# Mutating a nanobody against a Microbacteriaceae nucleotidyltransferase

The target was a nucleotidyltransferase from Microbacteriaceae, possibly a single domain of it.

Target sequence: MTTLIEPDIVALWLVDEVPVRLVWRGERWRASDVPTRIGSRPEDLWHPALTHPVEPWTGWRLQATSARGETLMFEVRQAGDGAWHLLRAFD

Starting nanobody, numbered sequentially along the chain: EVQLLESGGGLVQPGGSLRLSCAASGRLSDLFAVAWFRQAPGKERELVSEIILGIGIDYADSVKGRFTISRDNSKNTLYLQMNSLKPEDTAVYYCNADSGPNPSGDDYWGQGTLVTVSS

Predicted structure:
């Protein structure tokens, strides 16, 4: 294998600004807990010692269950172009 | 609520073809996803093909080039055309639909239709 793992793109659907569905590597996942927002806090974005701005980011942590019944935790981050990228998936 | 009814399964020789149908009680074009799964005896249910709103059509590697998913919105029916059938395609085939995400929907499953590929 000659290539490092590329960032995975996740298609994410939100209702009332909360994720309810995601698609990852062609498989559909349904949120099965209450998703939690993750990302930069305001105090983490600004600090007097910084020499240049820290880019803000926003994301979600959620448990999701596939149509086949497998359950994983997903952490996803929204990129600058609005796409969602997988940070990690674990059981 | 979506109700799904599969038909078209049967016994077929290797190399043969079948077309599965899945009649839906709701509009298929309004659903987040529609799919075919299959389950062979003693194995886990596996995805065969799917149509996902905003993404398109995908196939399992094992059926690519042989199977074609399609839908007819006027008849509210999902199809799976299965060509060049092999004994390993023997399984109960299930129609699946996801009515989400707005309102938050559920997965719906048909009762299944048996496909047997045997000489």
């Amino acid at each position: 294998m000659t290539t490092l793992i590329e960032p995975d793109i996740v298609a994410l659907w939100l209702v009332d600004e909360v994720p309810v569905r995601l698609v990852w590597r062609g498989e559909r996942w349904r949120a099965s807990d209450v998703p939690t927002r993750i990302g930069s806090r305001p105090e983490d974005l600004w600090h007097p010692a910084l020499t240049h701005p820290v880019e803000p980011w926003t994301g979600w942590r959620l448990q999701a269950t596939s149509a086949r019944g497998e359950t994983l935790m997903f952490e996803v981050r929204q990129a600058g172009d609005g796409a969602w990228h997988l940070l990690r998936a674990f059981d | 609520e979506v109700q799904l009814l599969e038909s078209g399964g049967g016994l077929v020789q290797p190399g043969g073809s079948l077309r599965l149908s899945c009649a839906a009680s709701g509009r298929l074009s309004d659903l987040f996803a529609v799919a075919w799964f299959r389950q062979a005896p003693g194995k886990e249910r596996e995805l065969v093909s799917e149509i996902i709103l905003g993404i398109g059509i995908d196939y399992a590697d094992s059926v690519k080039g042989r199977f074609t998913i399609s839908r007819d919105n006027s008849k509210n029916t999902l199809y799976l055309q299965m060509n060049s059938l092999k004994p390993e395609d023997t399984a109960v085939y299930y129609c699946n639909a996801d009515s989400g995400p707005n309102p938050s929907g559920d997965d719906y499953w048909g009762q299944g239709t048996l496909v047997t590929v045997s000489s």

All structures and binding effects described here were computed, and none was measured.

## Trial 1

F32L/E50D reduced predicted binding relative to the starting design, the first baseline. The nanobody's Phe32 (CDR1) had packed against target Trp13, Arg21 and Arg28, while its Glu50 (CDR2) formed a salt bridge with that same Arg28. The variant could not be placed reliably. Losing the ring or shortening the acid might each have been responsible.

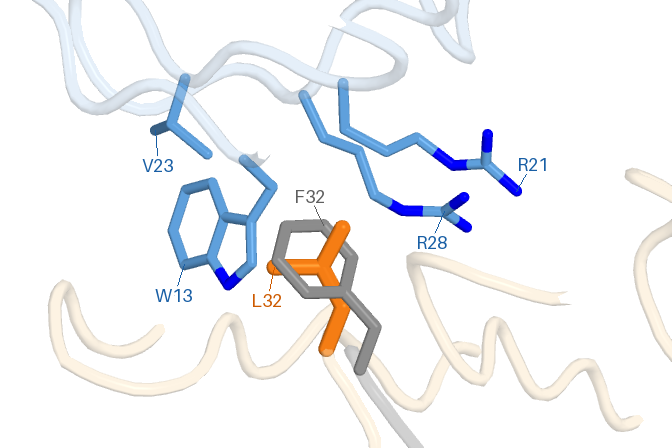
F32L with target Trp13, Arg21, Val23 and Arg28, showing the old side chain in gray, the new one in orange and target residues in blue. Only one of the repeated predictions is pictured each time, with dashes for its possible hydrogen bonds; some don't hold up in repeat predictions, and the text doesn't count them.

## Trial 2

L31F came out behind in the prediction. Leu31 in the nanobody's CDR1 had no consistent contact with the target, yet phenylalanine there left the binding mode uncertain. The contacts did not explain why.

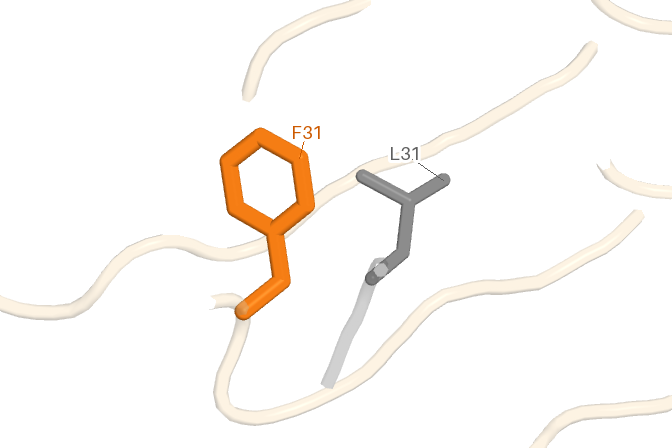
L31F, with no target residue near enough to be drawn.

## Trial 3

With D106A, predicted binding was essentially unchanged, and the baseline was kept. The nanobody's Asp106 (CDR3) had formed a salt bridge with target Arg30, whereas alanine only grazed target Arg21. The bridge appeared dispensable, perhaps because the nanobody's Asp98 and Asp107 also paired with that arginine.

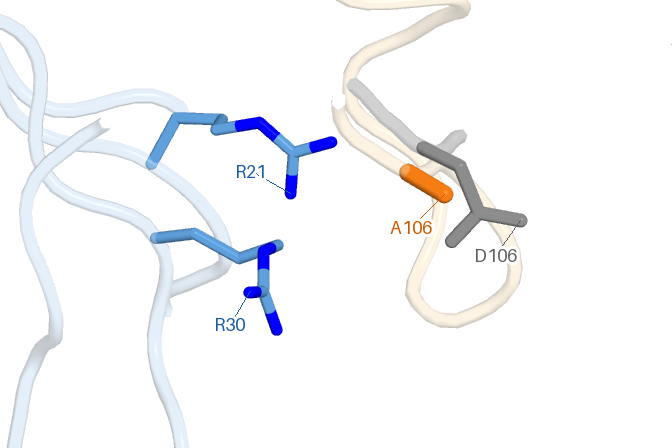
D106A with target Arg21 and Arg30.

## Trial 4

I52F/L53I was predicted to impair binding severely. In the nanobody's CDR2, Ile52 had rested on target Val23 and Arg28, and Leu53 had brushed target Trp13. No dependable pose emerged. Both positions stayed hydrophobic, so shape was the likelier problem, whether from the bulky ring or the shifted branch point.

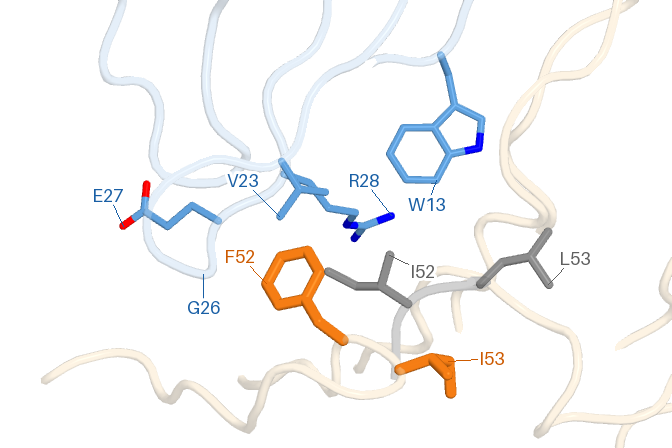
I52F/L53I with target Trp13, Val23, Gly26, Glu27 and Arg28.

## Trial 5

Predicted binding was weaker with A35V/D106W. The nanobody's Ala35 (CDR1) had lain just within reach of target Arg28, and its Asp106 had paired with target Arg30. The variant's placement was uncertain. Since removing that acid had been tolerated, added bulk at either position was the more plausible cause.

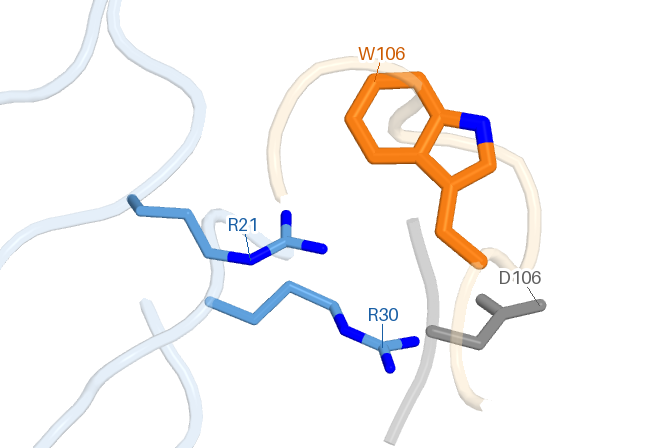
D106W with target Arg21 and Arg30.

## Trial 6

E50W was expected to hurt binding. It replaced the nanobody's Glu50, a salt-bridge partner of target Arg28, and gave no trustworthy pose. Tryptophan can stack against arginine, but here it apparently could not stand in for a negative charge.

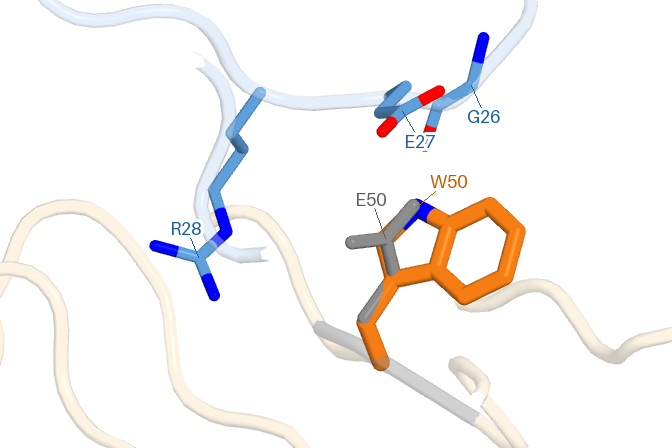
E50W laid onto the baseline's pose, with target Gly26, Glu27 and Arg28.

## Trial 7

L53F/G105Q fell behind the baseline in the prediction. The nanobody's Leu53 had made slight contact with target Trp13, and the backbone of its Gly105 (CDR3) had hydrogen-bonded to target Arg21 and Arg30. The modelled complex became unreliable. Glutamine may have disturbed that backbone, though the new ring could also have interfered.

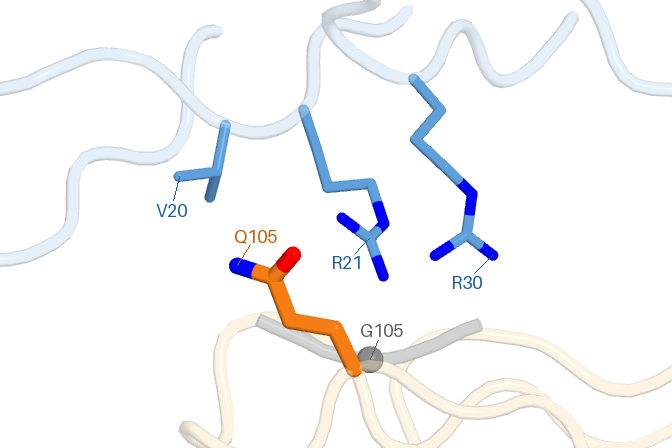
G105Q with target Val20, Arg21 and Arg30.

## Trial 8

D98N/D107N sharply reduced predicted binding. In the nanobody's CDR3, Asp98 had formed salt bridges with target Arg21, Arg28 and Arg30, and Asp107 with the latter two. The variant had no well-defined pose. Asparagine keeps roughly the shape of aspartate without its charge, suggesting that this arginine cluster needed at least one of the two acids.

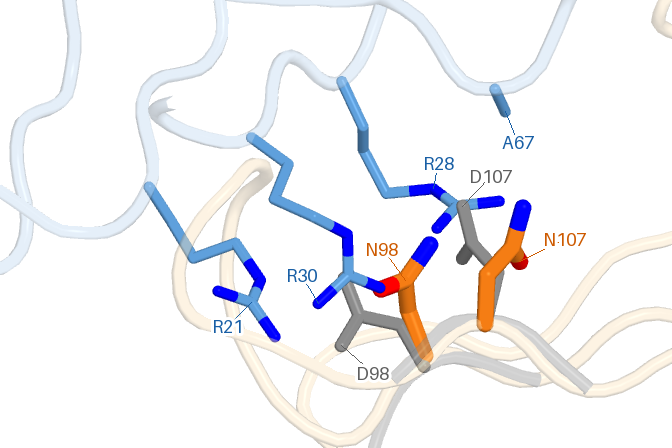
D98N/D107N laid onto the baseline's pose, with target Arg21, Arg28, Arg30 and Ala67.

## Trial 9

D98E was predicted to impair binding. It kept the charge with which the nanobody's Asp98 had engaged the target's arginine cluster, yet the pose became uncertain. Glutamate is one methylene longer, so the placement of the carboxylate probably mattered as well as its charge.

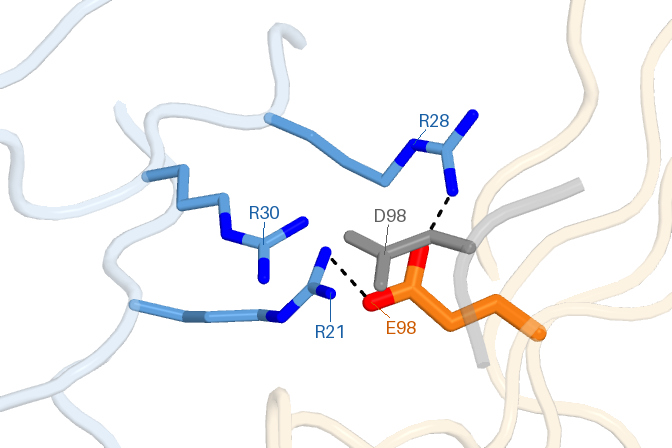
D98E with target Arg21, Arg28 and Arg30.

## Trial 10

For D98E/D106S, predicted binding was weaker. The nanobody's Asp98, partner to the target's arginine cluster, was lengthened, and its Asp106, partner to target Arg30, was neutralized. No reliable pose resulted. D98E alone had behaved similarly, so serine offered no evident rescue.

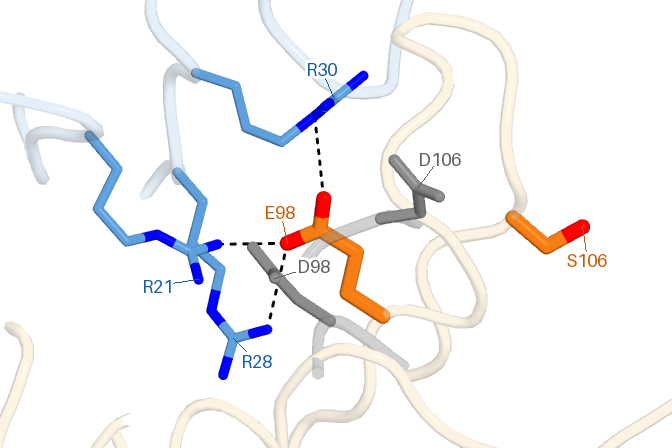
D98E/D106S with target Arg21, Arg28 and Arg30.

## Trial 11

G105N came out behind in the prediction. The nanobody's Gly105 had hydrogen-bonded through its backbone to target Arg21 and Arg30, and with asparagine the complex could not be modelled confidently. In this baseline's pose, those bonds may have relied on glycine's small size or flexibility.

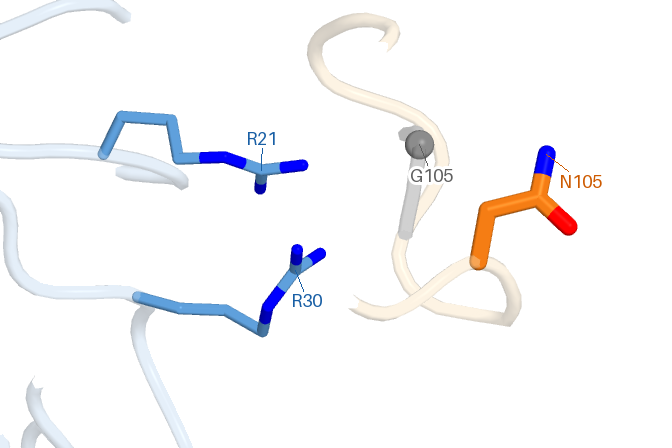
G105N laid onto the baseline's pose, with target Arg21 and Arg30.

## Trial 12

G56F/P101R improved predicted binding and became the baseline. The nanobody's Gly56 (CDR2) had made no lasting contact, whereas Phe56 packed against target Val23. In CDR3, Pro101 had lain against target Trp13 and Arg21, but Arg101 only skimmed target Val15.

The pose shifted. The nanobody's Phe32, Leu47 and Ile52 gained packing against target Val23, Arg68 and Glu27, respectively. Its Ile55 left target Trp13 and Val23, and its Gly105 lost the hydrogen bond to target Arg21. Covering a hydrophobic valine with a ring plausibly helped, but neither mutation was tested alone.

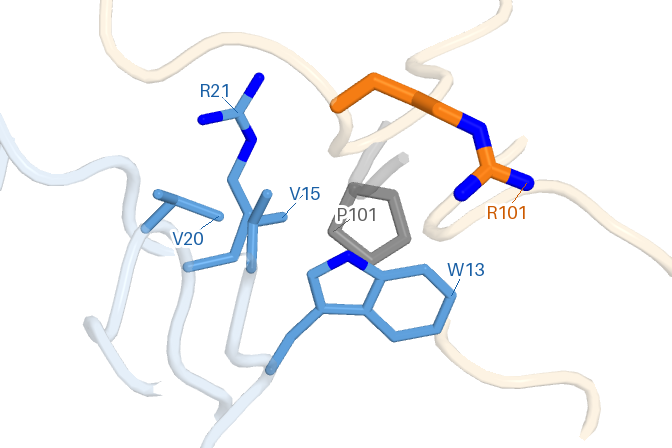
P101R with target Trp13, Val15, Val20 and Arg21.

## Trial 13

Predicted binding was much weaker with E50Y than with the new baseline. The nanobody's Tyr50 hydrogen-bonded to the backbone of target Gly26, but the glutamate's salt bridge with target Arg28 was gone. The nanobody's Ala33 and Leu47 also lost their packing on target Arg28 and Arg68, respectively. A neutral hydrogen bond seemed a poor exchange for the charge pair.

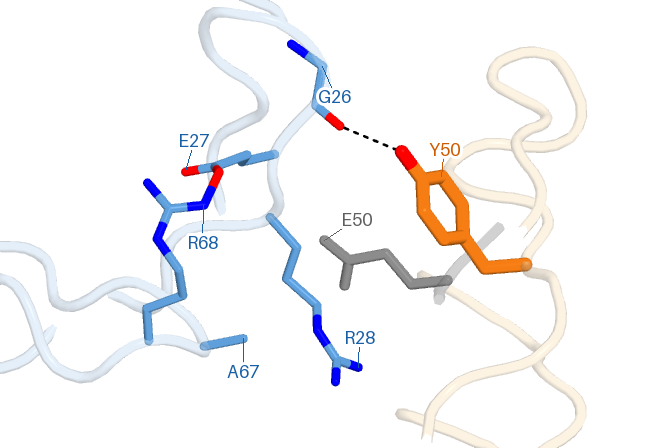
E50Y with target Gly26, Glu27, Arg28, Ala67 and Arg68.

## Trial 14

E50G was expected to hurt binding badly. Removing the nanobody's Glu50 side chain took away a partner for target Arg28 and left no convincing pose. Because both large and small replacements fared poorly, the missing acid was a better explanation than crowding.

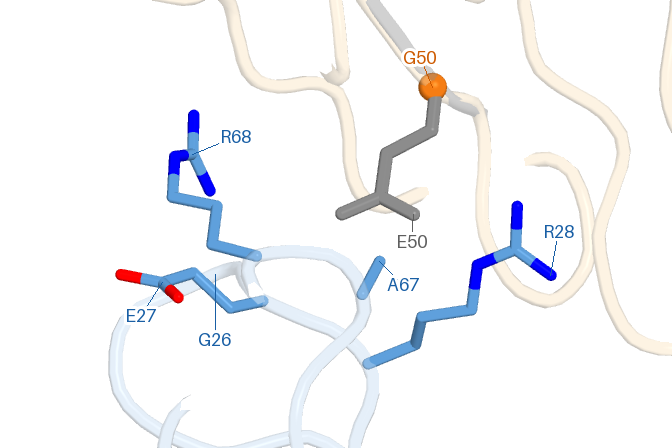
E50G laid onto the baseline's pose, with target Gly26, Glu27, Arg28, Ala67 and Arg68.

## Trial 15

A33M/L53M came out ahead in the prediction and was carried forward. The nanobody's Met33 (CDR1) packed on target Arg28, as alanine had. Its Leu53 had by now settled against target Trp13 and Val23, and Met53 kept those contacts while reaching target Ala11, as did the nanobody's Phe56.

The nanobody's Leu47 and Ile52 lost contact with target Arg68 and Glu27, respectively, and its Asp58 no longer sat close to the like-charged Glu27. Flexible methionines may have fitted the nonpolar surface more fully, though their individual contributions were unknown.

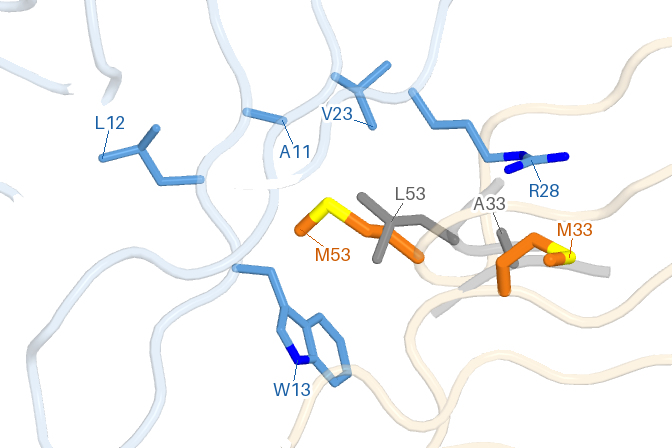
A33M/L53M with target Ala11, Leu12, Trp13, Val23 and Arg28.

## Trial 16

L31V/G105H left predicted binding about the same, so the baseline stayed. The nanobody's Val31 grazed target Trp13, as leucine had. Its Gly105 had only brushed target Arg21 and Arg30, and His105 brushed just the latter, while the backbone of its Ser104 gained a hydrogen bond to target Arg21. Position 105 may have become more tolerant once its own backbone bonds were gone.

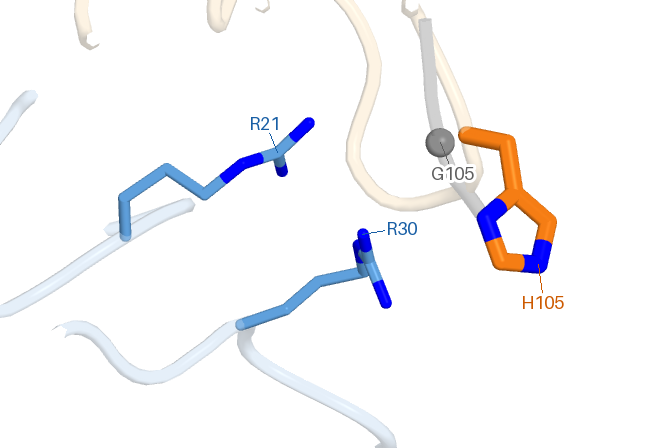
G105H with target Arg21 and Arg30.

## Trial 17

E50S/F56I greatly reduced predicted binding. Unlike the glutamate that had paired with target Arg28, the nanobody's Ser50 made no consistent contact. Its Ile56 kept target Val23 but missed Ala11, which phenylalanine had reached. The nanobody's Ile52 and Met53 also slipped off target Arg28 and Val23, respectively, although its Asp98 regained a salt bridge with that arginine. The result fitted a need for Glu50, but reduced packing may have contributed.

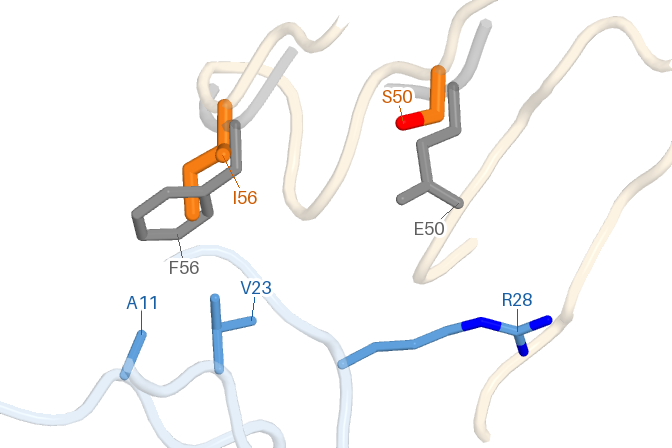
E50S/F56I with target Ala11, Val23 and Arg28.

## Trial 18

L31W/P103W came out far behind in the prediction. The nanobody's Leu31 had lightly touched target Trp13, and its Pro103 (CDR3) had skirted target Val20, Arg21, Arg30 and Ala31. The variant found no credible pose. Either large ring might have crowded the interface, and losing proline might have loosened the loop.

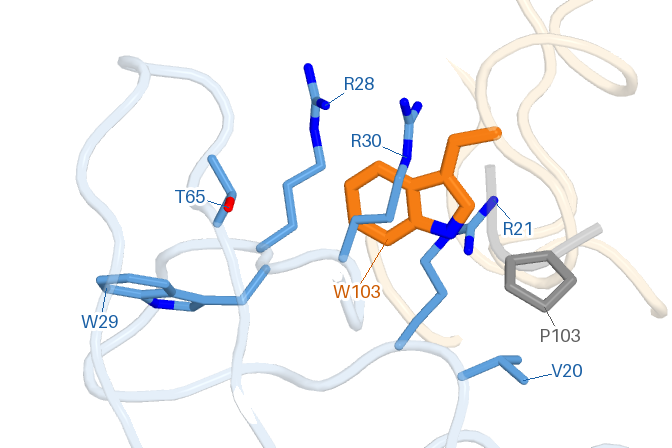
P103W laid onto the baseline's pose, with target Val20, Arg21, Arg28, Trp29, Arg30 and Thr65.

## Trial 19

With D58N, predicted binding was stronger, and the mutation was kept. The nanobody's Asp58 (CDR2) had no stable contact, whereas Asn58 hydrogen-bonded to the backbone of target Gly26. An amide can donate a hydrogen bond, which a carboxylate cannot, and it probably suited the neighborhood of the acidic target Glu27 better. The gain came even though the nanobody's Glu50 now lay near that like charge.

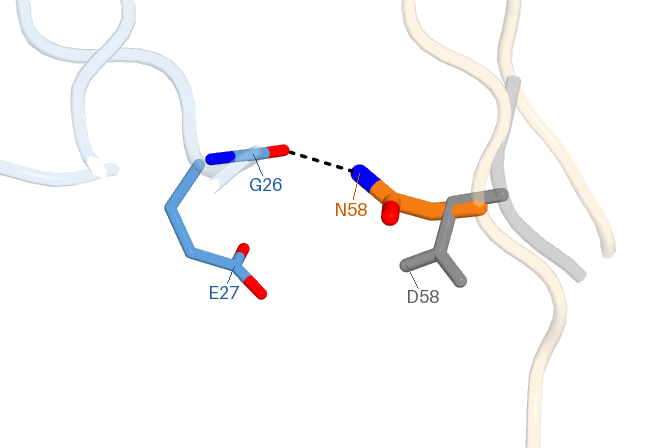
D58N with target Gly26 and Glu27.

## What the target wants from a binder

The best design carried A33M/L53M/G56F/D58N/P101R. Its predicted binding was far stronger than that of the starting nanobody, and its interface was modelled with confidence.

Final sequence: EVQLLESGGGLVQPGGSLRLSCAASGRLSDLFMVAWFRQAPGKERELVSEIIMGIFINYADSVKGRFTISRDNSKNTLYLQMNSLKPEDTAVYYCNADSGRNPSGDDYWGQGTLVTVSS

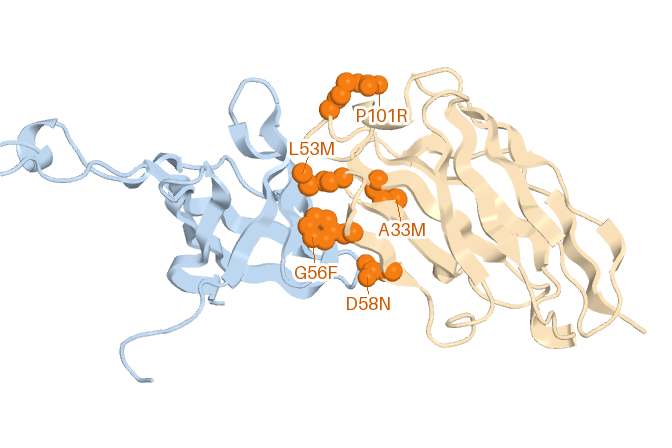
The final complex, with the target in pale blue, the nanobody in pale orange and side chains that differ from the start as orange spheres.

The predictions favored precisely placed acids facing the target's arginines. The nanobody's Glu50 paired with target Arg28, and every variant that replaced it fell behind. Its Asp98 ended up paired with target Arg21, and even glutamate had been a poor substitute in the starting pose. Its Asp106, by contrast, appeared dispensable.

They also favored hydrophobic cover over the target's strand residues Ala11, Trp13 and Val23, shared among the nanobody's aromatic Phe32 and Phe56 and aliphatic Ile52 and Met53. Its Phe32, Met33 and Ile52 also packed against target Arg28. At the edges, a neutral amide at nanobody position 58 suited target Gly26, while the CDR3 backbone hydrogen-bonded to target Trp13 through Gly100 and to target Arg21 through Asn102 and Pro103.

The predictions argued against removing or resizing the key acids, and against aromatic bulk at nanobody position 31. Rings at nanobody positions 52, 53, 103 and 106 also accompanied weaker predicted binding, although each was tried only alongside another mutation.